# Matching a greasy and positively charged face on a DeoR-type HTH domain

The chemical problem here is a mixed surface. The target offers greasy side chains to bury, but arginines sit right among them, so a binder has to supply oily contact and negative charge side by side. The target is the HTH deoR-type domain-containing protein from an Acidobacteriota bacterium, and the binder is an 87-residue minibinder. Domains of this family typically bind DNA in transcription regulators.

Target sequence: MNSTEMMRREILRLAGATARSAFINVRRISAFYNVPEKTVRSELTKLADENRIRLAGWDGRQVRPLAEWRNREEFVENSPEGFPVRVELVE

Starting binder sequence: SMKEHKAFGAIEVLMSNLFAYLAGDKKKVKNPEMKDIKKVYKEIKKILKGLTEEERKREIKYLKEVLEFLKDKPEGKELLKKIKKLD

The two are predicted to dock like this:
Amino acid sequence: MNSTEMMRREILRLAGATARSAFINVRRISAFYNVPEKTVRSELTKLADENRIRLAGWDGRQVRPLAEWRNREEFVENSPEGFPVRVELVE
Amino acid sequence: SMKEHKAFGAIEVLMSNLFAYLAGDKKKVKNPEMKDIKKVYKEIKKILKGLTEEERKREIKYLKEVLEFLKDKPEGKELLKKIKKLD
Repeated sequence: MNSTEMMRREILRLAGATARSAFINVRRISAFYNVPEKTVRSELTKLADENRIRLAGWDGRQVRPLAEWRNREEFVENSPEGFPVRVELVE
Repeated sequence: SMKEHKAFGAIEVLMSNLFAYLAGDKKKVKNPEMKDIKKVYKEIKKILKGLTEEERKREIKYLKEVLEFLKDKPEGKELLKKIKKLD
């Protein structure tokens, strides 16, 4: 099993352990698994496209679904506004 | 290492619960012990105790980064202050 798969499993495990929803620190995950931050975010986007998770972010005041954010850069490009990230398991 | 992976996961769970509590996540507010910042701080210190100095420095750096997002909440500001004393 490669580092990206191990990382993906850990993120899903974390969400399951915290009532199907978890806030993750992308930088910390990237450093621990030695996977680029872009790859971490890309893998999260894939899981969301597969309808396995829903993504949201903290904007300084509230948690907002990704579709409500100003643009994809706040989430995908490692913008400070897109950190931390909420991962919610679908069903 | 196995110890580092276990500490990594424990900190992830704790910080996820704290962030959800302080952020007012409507879908997840289940952990009232997050109000007791002294207890949260003790749990963090316990987890960090099992790490090497280098591992501990990395975790403290990440803890401060996340807590900066929460510093306008009283609990977040207090915990950030305590974590900074570990430097």

Structures and outcomes alike were computed, not measured in any assay, so whether any of these designs really binds is unknown.

## The starting interface

Two binder helices do most of the work. On helix 1, F8 lies against the target's R28, I29, F32 and Y33, and its backbone hydrogen-bonds to R28. E12 forms a salt bridge with R28, the S16 side chain hydrogen-bonds to the backbone of F23, and F19 covers F23, W58 and P84. On helix 3, E59 pairs with R28 and E65 with R27, Y62 lies over both arginines, and F69 meets P80, F83 and P84.

## The L14 and F23 side

Trial 1 was V to T at position 13, on helix 1, where the valine touched the target's L14 and T18. The mutation was predicted to be harmless, with no real change, and it was not carried forward. T13 kept T18 but lost L14, while E12 gained a hydrogen bond to the backbone of N25. Threonine is about valine's size but more polar, which may be why so little changed.

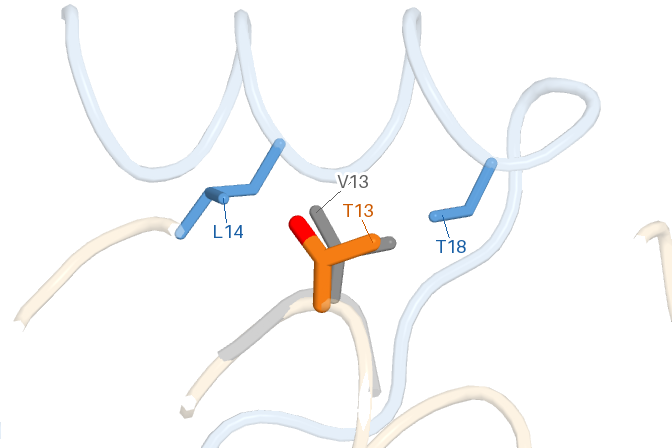
V to T at position 13 beside the target's L14 and T18, with the old side chain in gray, the new one in orange and target residues in blue. The close-ups each come from a single predicted structure, whose polar contacts are dashed; a bond that most other predictions lack is treated as absent in the text.

Trial 2 paired D to S at position 25, in the loop after helix 1, with E to S at position 59 on helix 3. D25 had a salt bridge with the target's R86, and E59 had one with R28. Together they were predicted to be harmful, and the best design so far stayed in place. The variant could not be placed reliably, so there are no new contacts to read. Serine carries no charge, so losing both ion pairs is a likely reason.

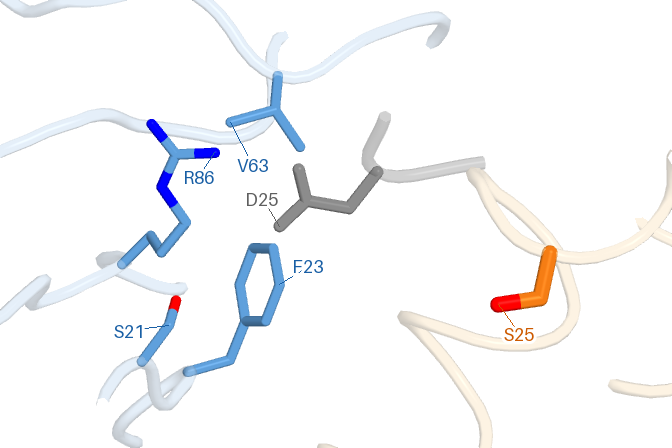
D to S at position 25, laid onto the earlier design's pose, near the target's S21, F23, V63 and R86.

Trial 3 combined S to Y at position 16 with Y to H at position 62. S16 made its side-chain hydrogen bond to the backbone of F23, and Y62 covered R27 and R28. The prediction was strongly harmful, and neither mutation was kept. The model gave no trustworthy placement. Tyrosine is far larger than serine, so crowding at position 16 is plausible, but the histidine may share the blame.

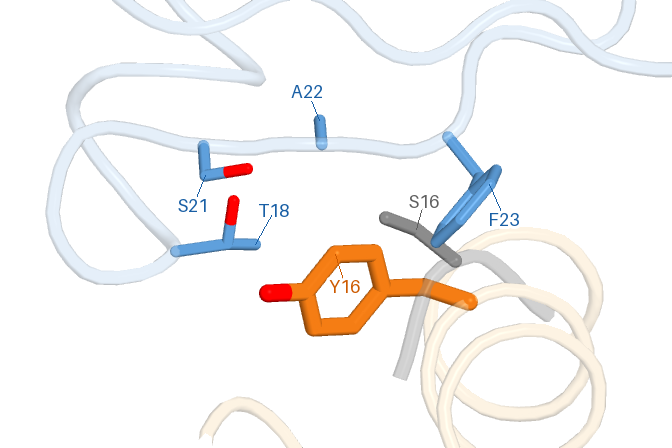
S to Y at position 16 near the target's T18, S21, A22 and F23.

Trial 4 brought G to L at position 9 and A to T at position 20, both on helix 1. G9 scarcely reached the target's E10 and R13, and A20 rested on F23. This pair was predicted to be helpful and became the best design so far. L9 now packed against L14, while T20 only grazed F23. The added greasy contact with L14 probably helped, though the two mutations were never separated.

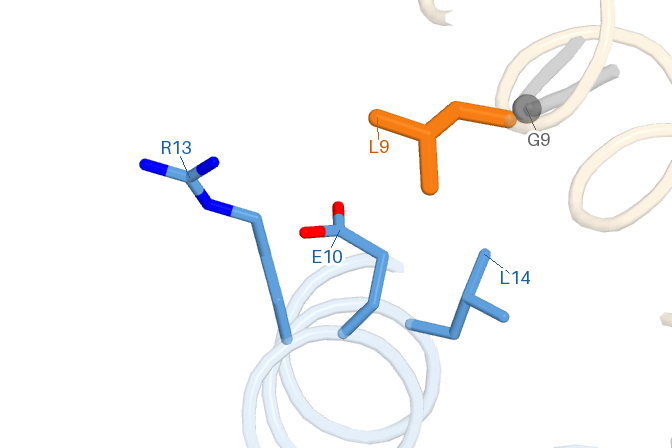
G to L at position 9 facing the target's E10, R13 and L14.

## From R27 across to the F83 loop

Trial 5 joined F to V at position 19 with E to R at position 65. F19 was packed on F23, F83 and P84, and E65 held its salt bridge with R27. The pair was predicted to be strongly harmful and was dropped. No dependable pose emerged. R65 would put positive charge where R27 already has it, so repulsion is a fair inference, but the smaller side chain at 19 could also have contributed.

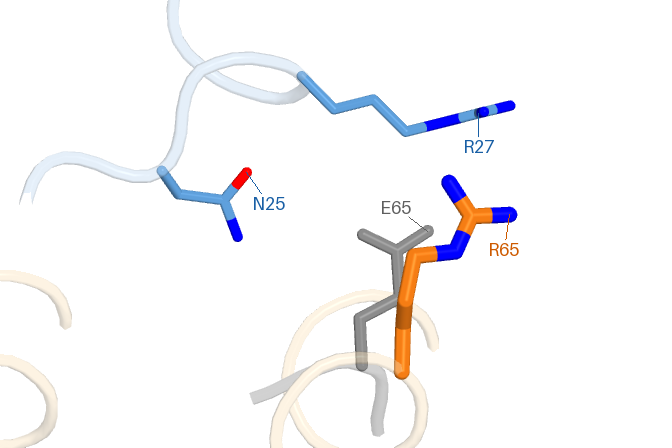
E to R at position 65 near the target's N25 and R27.

Trial 6 changed four positions: F to T at 8, L to V at 9, I to T at 11 and K to E at 28. F8 had its backbone hydrogen bond and its broad contact with R28, I29, F32 and Y33; L9 met L14; I11 lay on R28; and K28, in the loop, just reached A19 and S21. As a set they were predicted to be strongly harmful, and the earlier design was retained. The complex was not confidently modelled. The two threonines remove much greasy surface, a likely but unisolated cause.

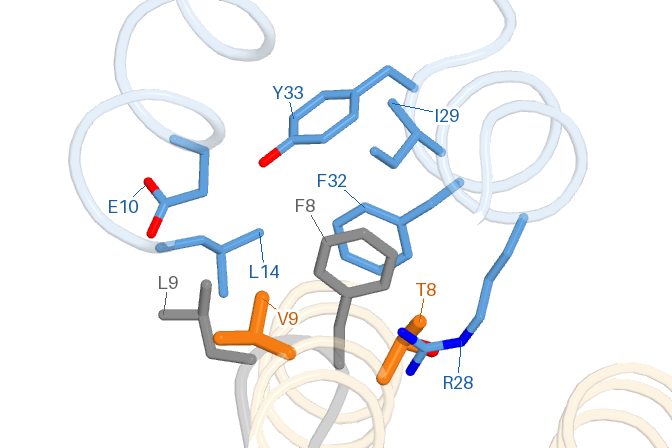
F to T at position 8 and L to V at position 9, laid onto the earlier design's pose, near the target's E10, L14, R28, I29, F32 and Y33.

Trial 7 was F to N at position 69, near the end of the interface on helix 3. The phenylalanine touched W58, E81, F83 and P84. Alone, this mutation was predicted to be harmful and was not adopted. N69 kept only F83, and Y62 lost its contact with the target's A31. A small polar side chain probably covers this greasy patch poorly.

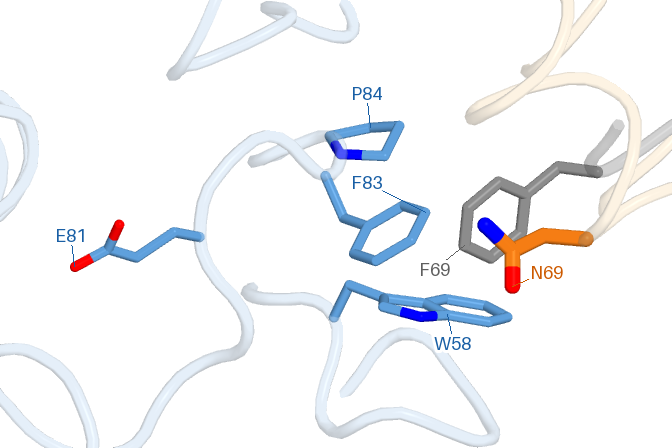
F to N at position 69 near the target's W58, E81, F83 and P84.

Trial 8 put L to F at position 9 together with Y to K at position 62. L9 packed on L14, and Y62 on R27, R28 and A31. The result was predicted to be strongly harmful, so the best design so far was unchanged. F9 actually gained R13 and A17 while keeping L14, but K62 merely skimmed R28 and F32. F8 lost its backbone hydrogen bond to R28 and its contact with Y33, and I11 came off R28, although V66 gained R28. Lysine's positive charge beside two arginines is the likelier problem.

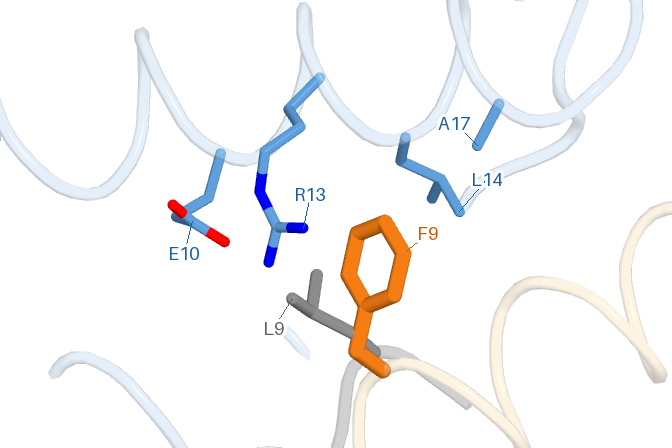
L to F at position 9 near the target's E10, R13, L14 and A17.

Trial 9 introduced H to R at position 5, Y to R at 62, E to K at 65 and F to K at 69. Their predecessors met, in turn, F32; R27, R28 and A31; R27 through a salt bridge; and W58, E81, F83 and P84. The set was predicted to be strongly harmful and went no further. Its pose was too uncertain to interpret. Four positive side chains now approached a face already rich in arginine, so charge repulsion probably mattered.

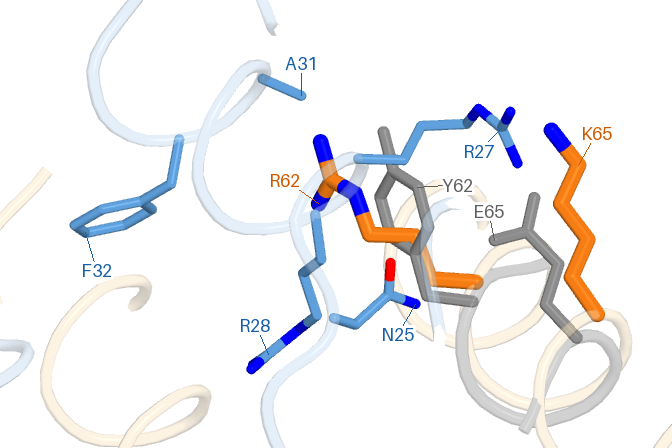
Y to R at position 62 and E to K at position 65, laid onto the earlier design's pose, near the target's N25, R27, R28, A31 and F32.

## The arginine pair, R27 and R28

Trial 10 was Y to F at position 62 by itself, starting from a tyrosine on R27, R28 and A31. It was predicted to be helpful, and F62 joined the best design so far. The ring touched the same three residues, and V66 gained P84. The contacts explain little of this gain; the tyrosine's hydroxyl had shown no hydrogen bond to the target, so losing it may simply have cost nothing.

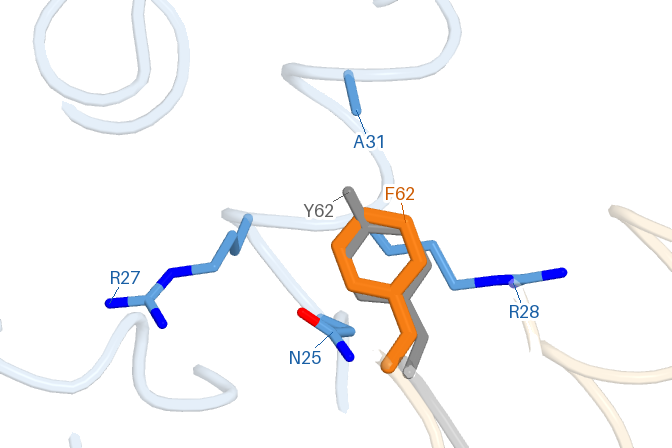
Y to F at position 62 over the target's N25, R27, R28 and A31.

Trial 11 coupled E to I at position 12 with F to Q at position 62. E12 was doing three jobs: packing on L14, hydrogen-bonding to the backbone of N25 and pairing with R28. F62 covered R27, R28 and A31. Predicted to be strongly harmful, the pair was set aside, without a reliable pose. Isoleucine cannot replace the glutamate's charge, and glutamine lacks the aromatic ring; either loss could be responsible.

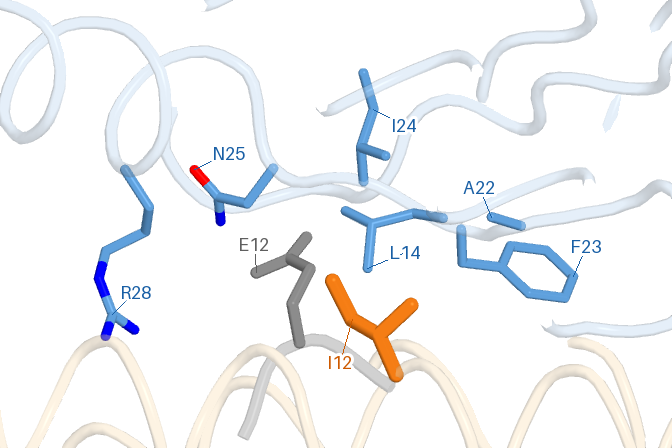
E to I at position 12 near the target's L14, A22, F23, I24, N25 and R28.

Trial 12 tested position 12 alone, with E to F. The glutamate's contacts were the same three as before. This single mutation was predicted to be strongly harmful, and E12 remained. Again the model offered no confident placement. Phenylalanine is greasy and could in principle meet L14, but it has no charge for R28, which is the probable reason.

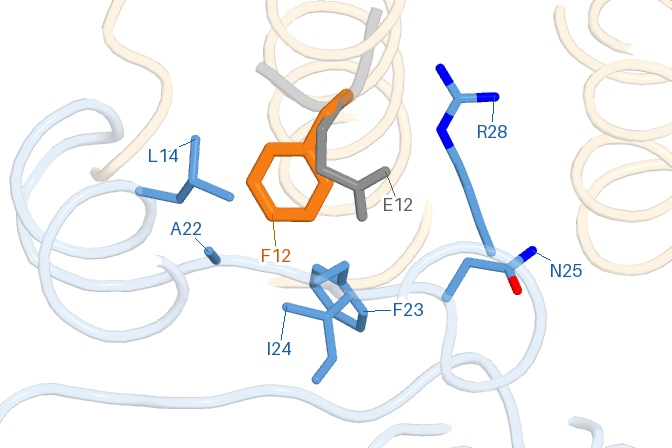
E to F at position 12 near the target's L14, A22, F23, I24, N25 and R28.

Trial 13 set L to A at position 9, E to K at 12, E to V at 59 and F to L at 62. L9 touched E10 and L14, E12 and E59 both paired with R28, and F62 lay on R27, R28 and A31. The combination was predicted to be strongly harmful and was discarded. Its arrangement could not be resolved. Both negative partners of R28 were gone, one of them replaced by a positive charge, which likely weighed heavily.

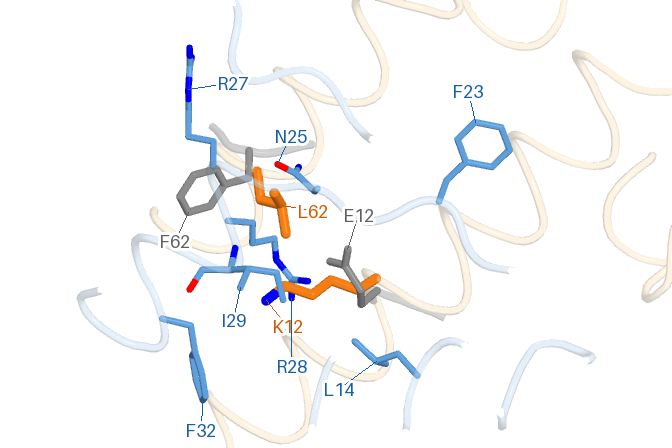
E to K at position 12 and F to L at position 62, laid onto the earlier design's pose, near the target's L14, F23, N25, R27, R28, I29 and F32.

Trial 14 made S to L at position 16, T to Y at 20, F to Y at 62 and F to V at 69. S16 packed on A22 and hydrogen-bonded to the backbone of F23, T20 grazed F23, F62 covered the arginines and A31, and F69 met W58, E81, F83 and P84. Strongly harmful was the prediction, and none was kept. The pose was unreliable. Leucine cannot make the serine's hydrogen bond, a likely contributor among four changes.

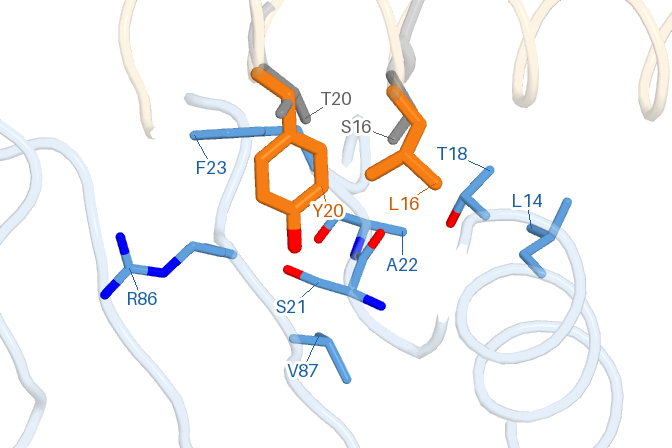
S to L at position 16 and T to Y at position 20, laid onto the earlier design's pose, near the target's L14, T18, S21, A22, F23, R86 and V87.

Trial 15 was F to V at position 62, again from a ring on R27, R28 and A31. The mutation was predicted to be harmful, and the phenylalanine stayed. V62 still reached all three residues. H5 gained E10 and E12 gained the side chain of N25, while L9 lost E10 and V66 lost P84. Valine is smaller and not aromatic, so it probably covers the arginines less fully.

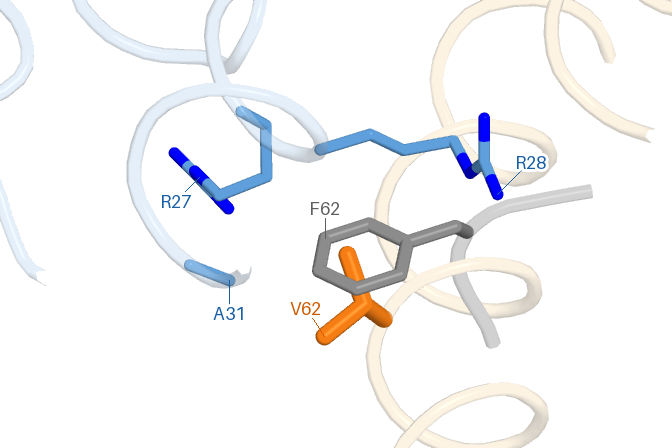
F to V at position 62 near the target's R27, R28 and A31.

## Both helices, from the F83 loop back to R27

Trial 16 altered L to V at position 9, F to Y at 19, V to A at 66 and F to I at 69. L9 touched E10 and L14, F19 touched F23 and P84, V66 touched P84, and F69 met W58, E81, F83 and P84. Together they were predicted to be helpful, and all four were carried forward. Y19 kept both its contacts, I69 kept only F83, V9 and A66 made slight contact at most, and H5 gained a hydrogen bond to E10. Most changes reduced contact, so the contacts do not explain the gain.

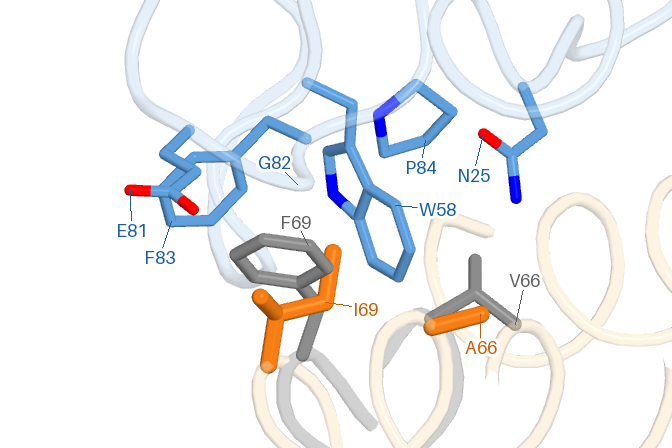
F to I at position 69 and V to A at position 66 near the target's N25, W58, E81, G82, F83 and P84.

Trial 17 combined F to M at position 8 with I to L at position 69. F8 had its backbone hydrogen bond to R28 and packed on R28, I29, F32 and Y33; I69 sat on F83. The pair was predicted to be strongly harmful and was not taken up. M8 kept the hydrogen bond, R28 and F32 but lost I29 and Y33, whereas L69 gained P84. Losing the aromatic ring at position 8 is the likelier cause, though not an isolated one.

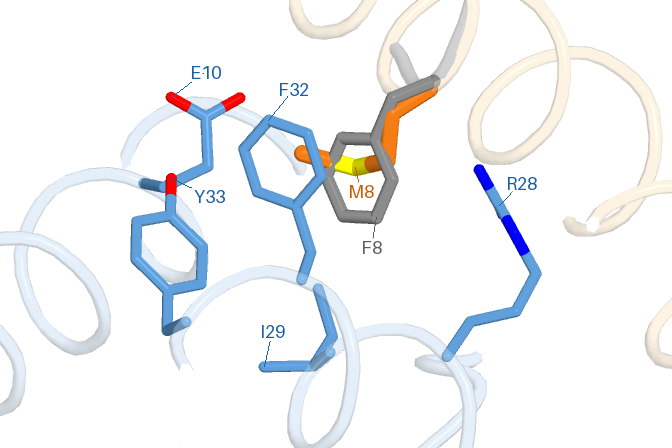
F to M at position 8 near the target's E10, R28, I29, F32 and Y33.

Trial 18 placed A to K at position 23 and F to R at position 62. A23, at the end of helix 1, packed on W58, and F62 on R27, R28 and A31. The forecast was strongly harmful, leaving the best design so far untouched. K23 settled against nothing on the target. R62 reached A31 and F32 but brought its positive charge close to R28, and E65 lost its salt bridge with R27. Repulsion between like charges fits this pattern.

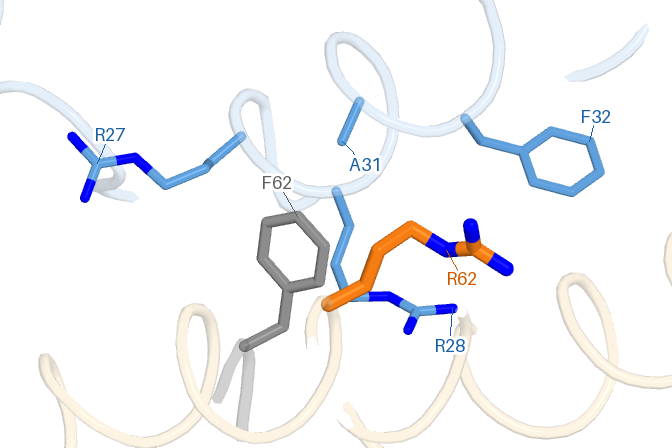
F to R at position 62 near the target's R27, R28, A31 and F32.

Trial 19 was E to D at position 65 alone, where the glutamate paired with R27. Though it preserves the charge, it was predicted to be strongly harmful, and E65 was retained. D65 only brushed R27; F8 also lost Y33 and S16 lost A22, while T20 gained F23. Aspartate is one carbon shorter, so it probably fell short of the arginine.

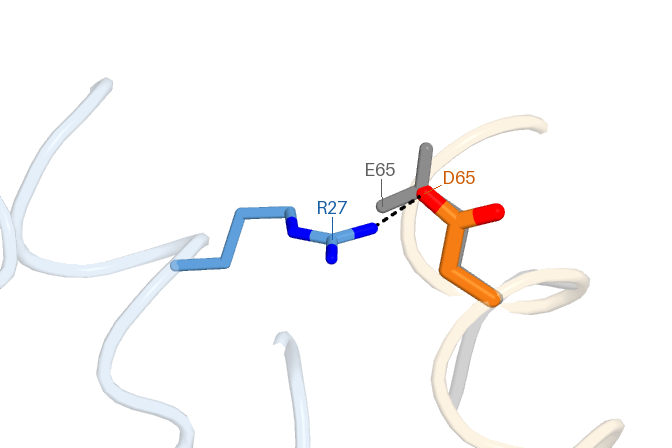
E to D at position 65 near the target's R27.

The overall best is therefore the design from trial 16, predicted to be far better than the start. It carries V9, Y19, T20, F62, A66 and I69.

Final binder sequence: SMKEHKAFVAIEVLMSNLYTYLAGDKKKVKNPEMKDIKKVYKEIKKILKGLTEEERKREIKFLKEALEILKDKPEGKELLKKIKKLD

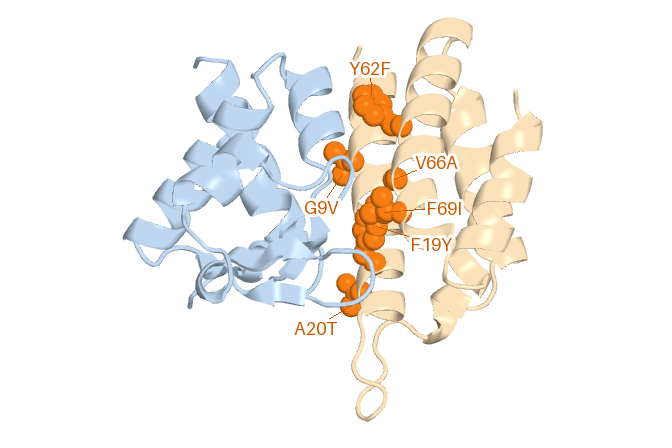
The whole final complex, with the target in pale blue, the binder in pale orange and the side chains that differ from the start shown as orange spheres.

## What this target wants from a binder

The predictions favor negative charge facing the target's arginines. The clearest cases are positions 12 and 65, where single mutations were strongly harmful: E12 could not become phenylalanine, and E65 could not even become the shorter aspartate. Glutamate at 59 looks useful too, but it was only changed alongside other residues.

Between those charges, position 62 favors a flat aromatic side chain without a hydroxyl. Phenylalanine was predicted to be better than tyrosine and valine in single-mutation trials, and the positive side chains tried there appeared only in strongly harmful sets. F8 seems to want its ring as well, and S16 its small, hydrogen-bonding side chain, though neither was tested alone.

Near F83, position 69 favors a greasy residue over asparagine. Isoleucine sits there in the final design, but its own share of the gain is unknown. Position 19 accepts tyrosine in the same combined sense, and position 9 accepts leucine or valine. Position 13 tolerates threonine.

What the predictions advise against is adding positive charge near R27 and R28, trading the key glutamates for greasy residues, or judging a mutation by contact count alone: trial 16 lost contacts and was still predicted to be helpful.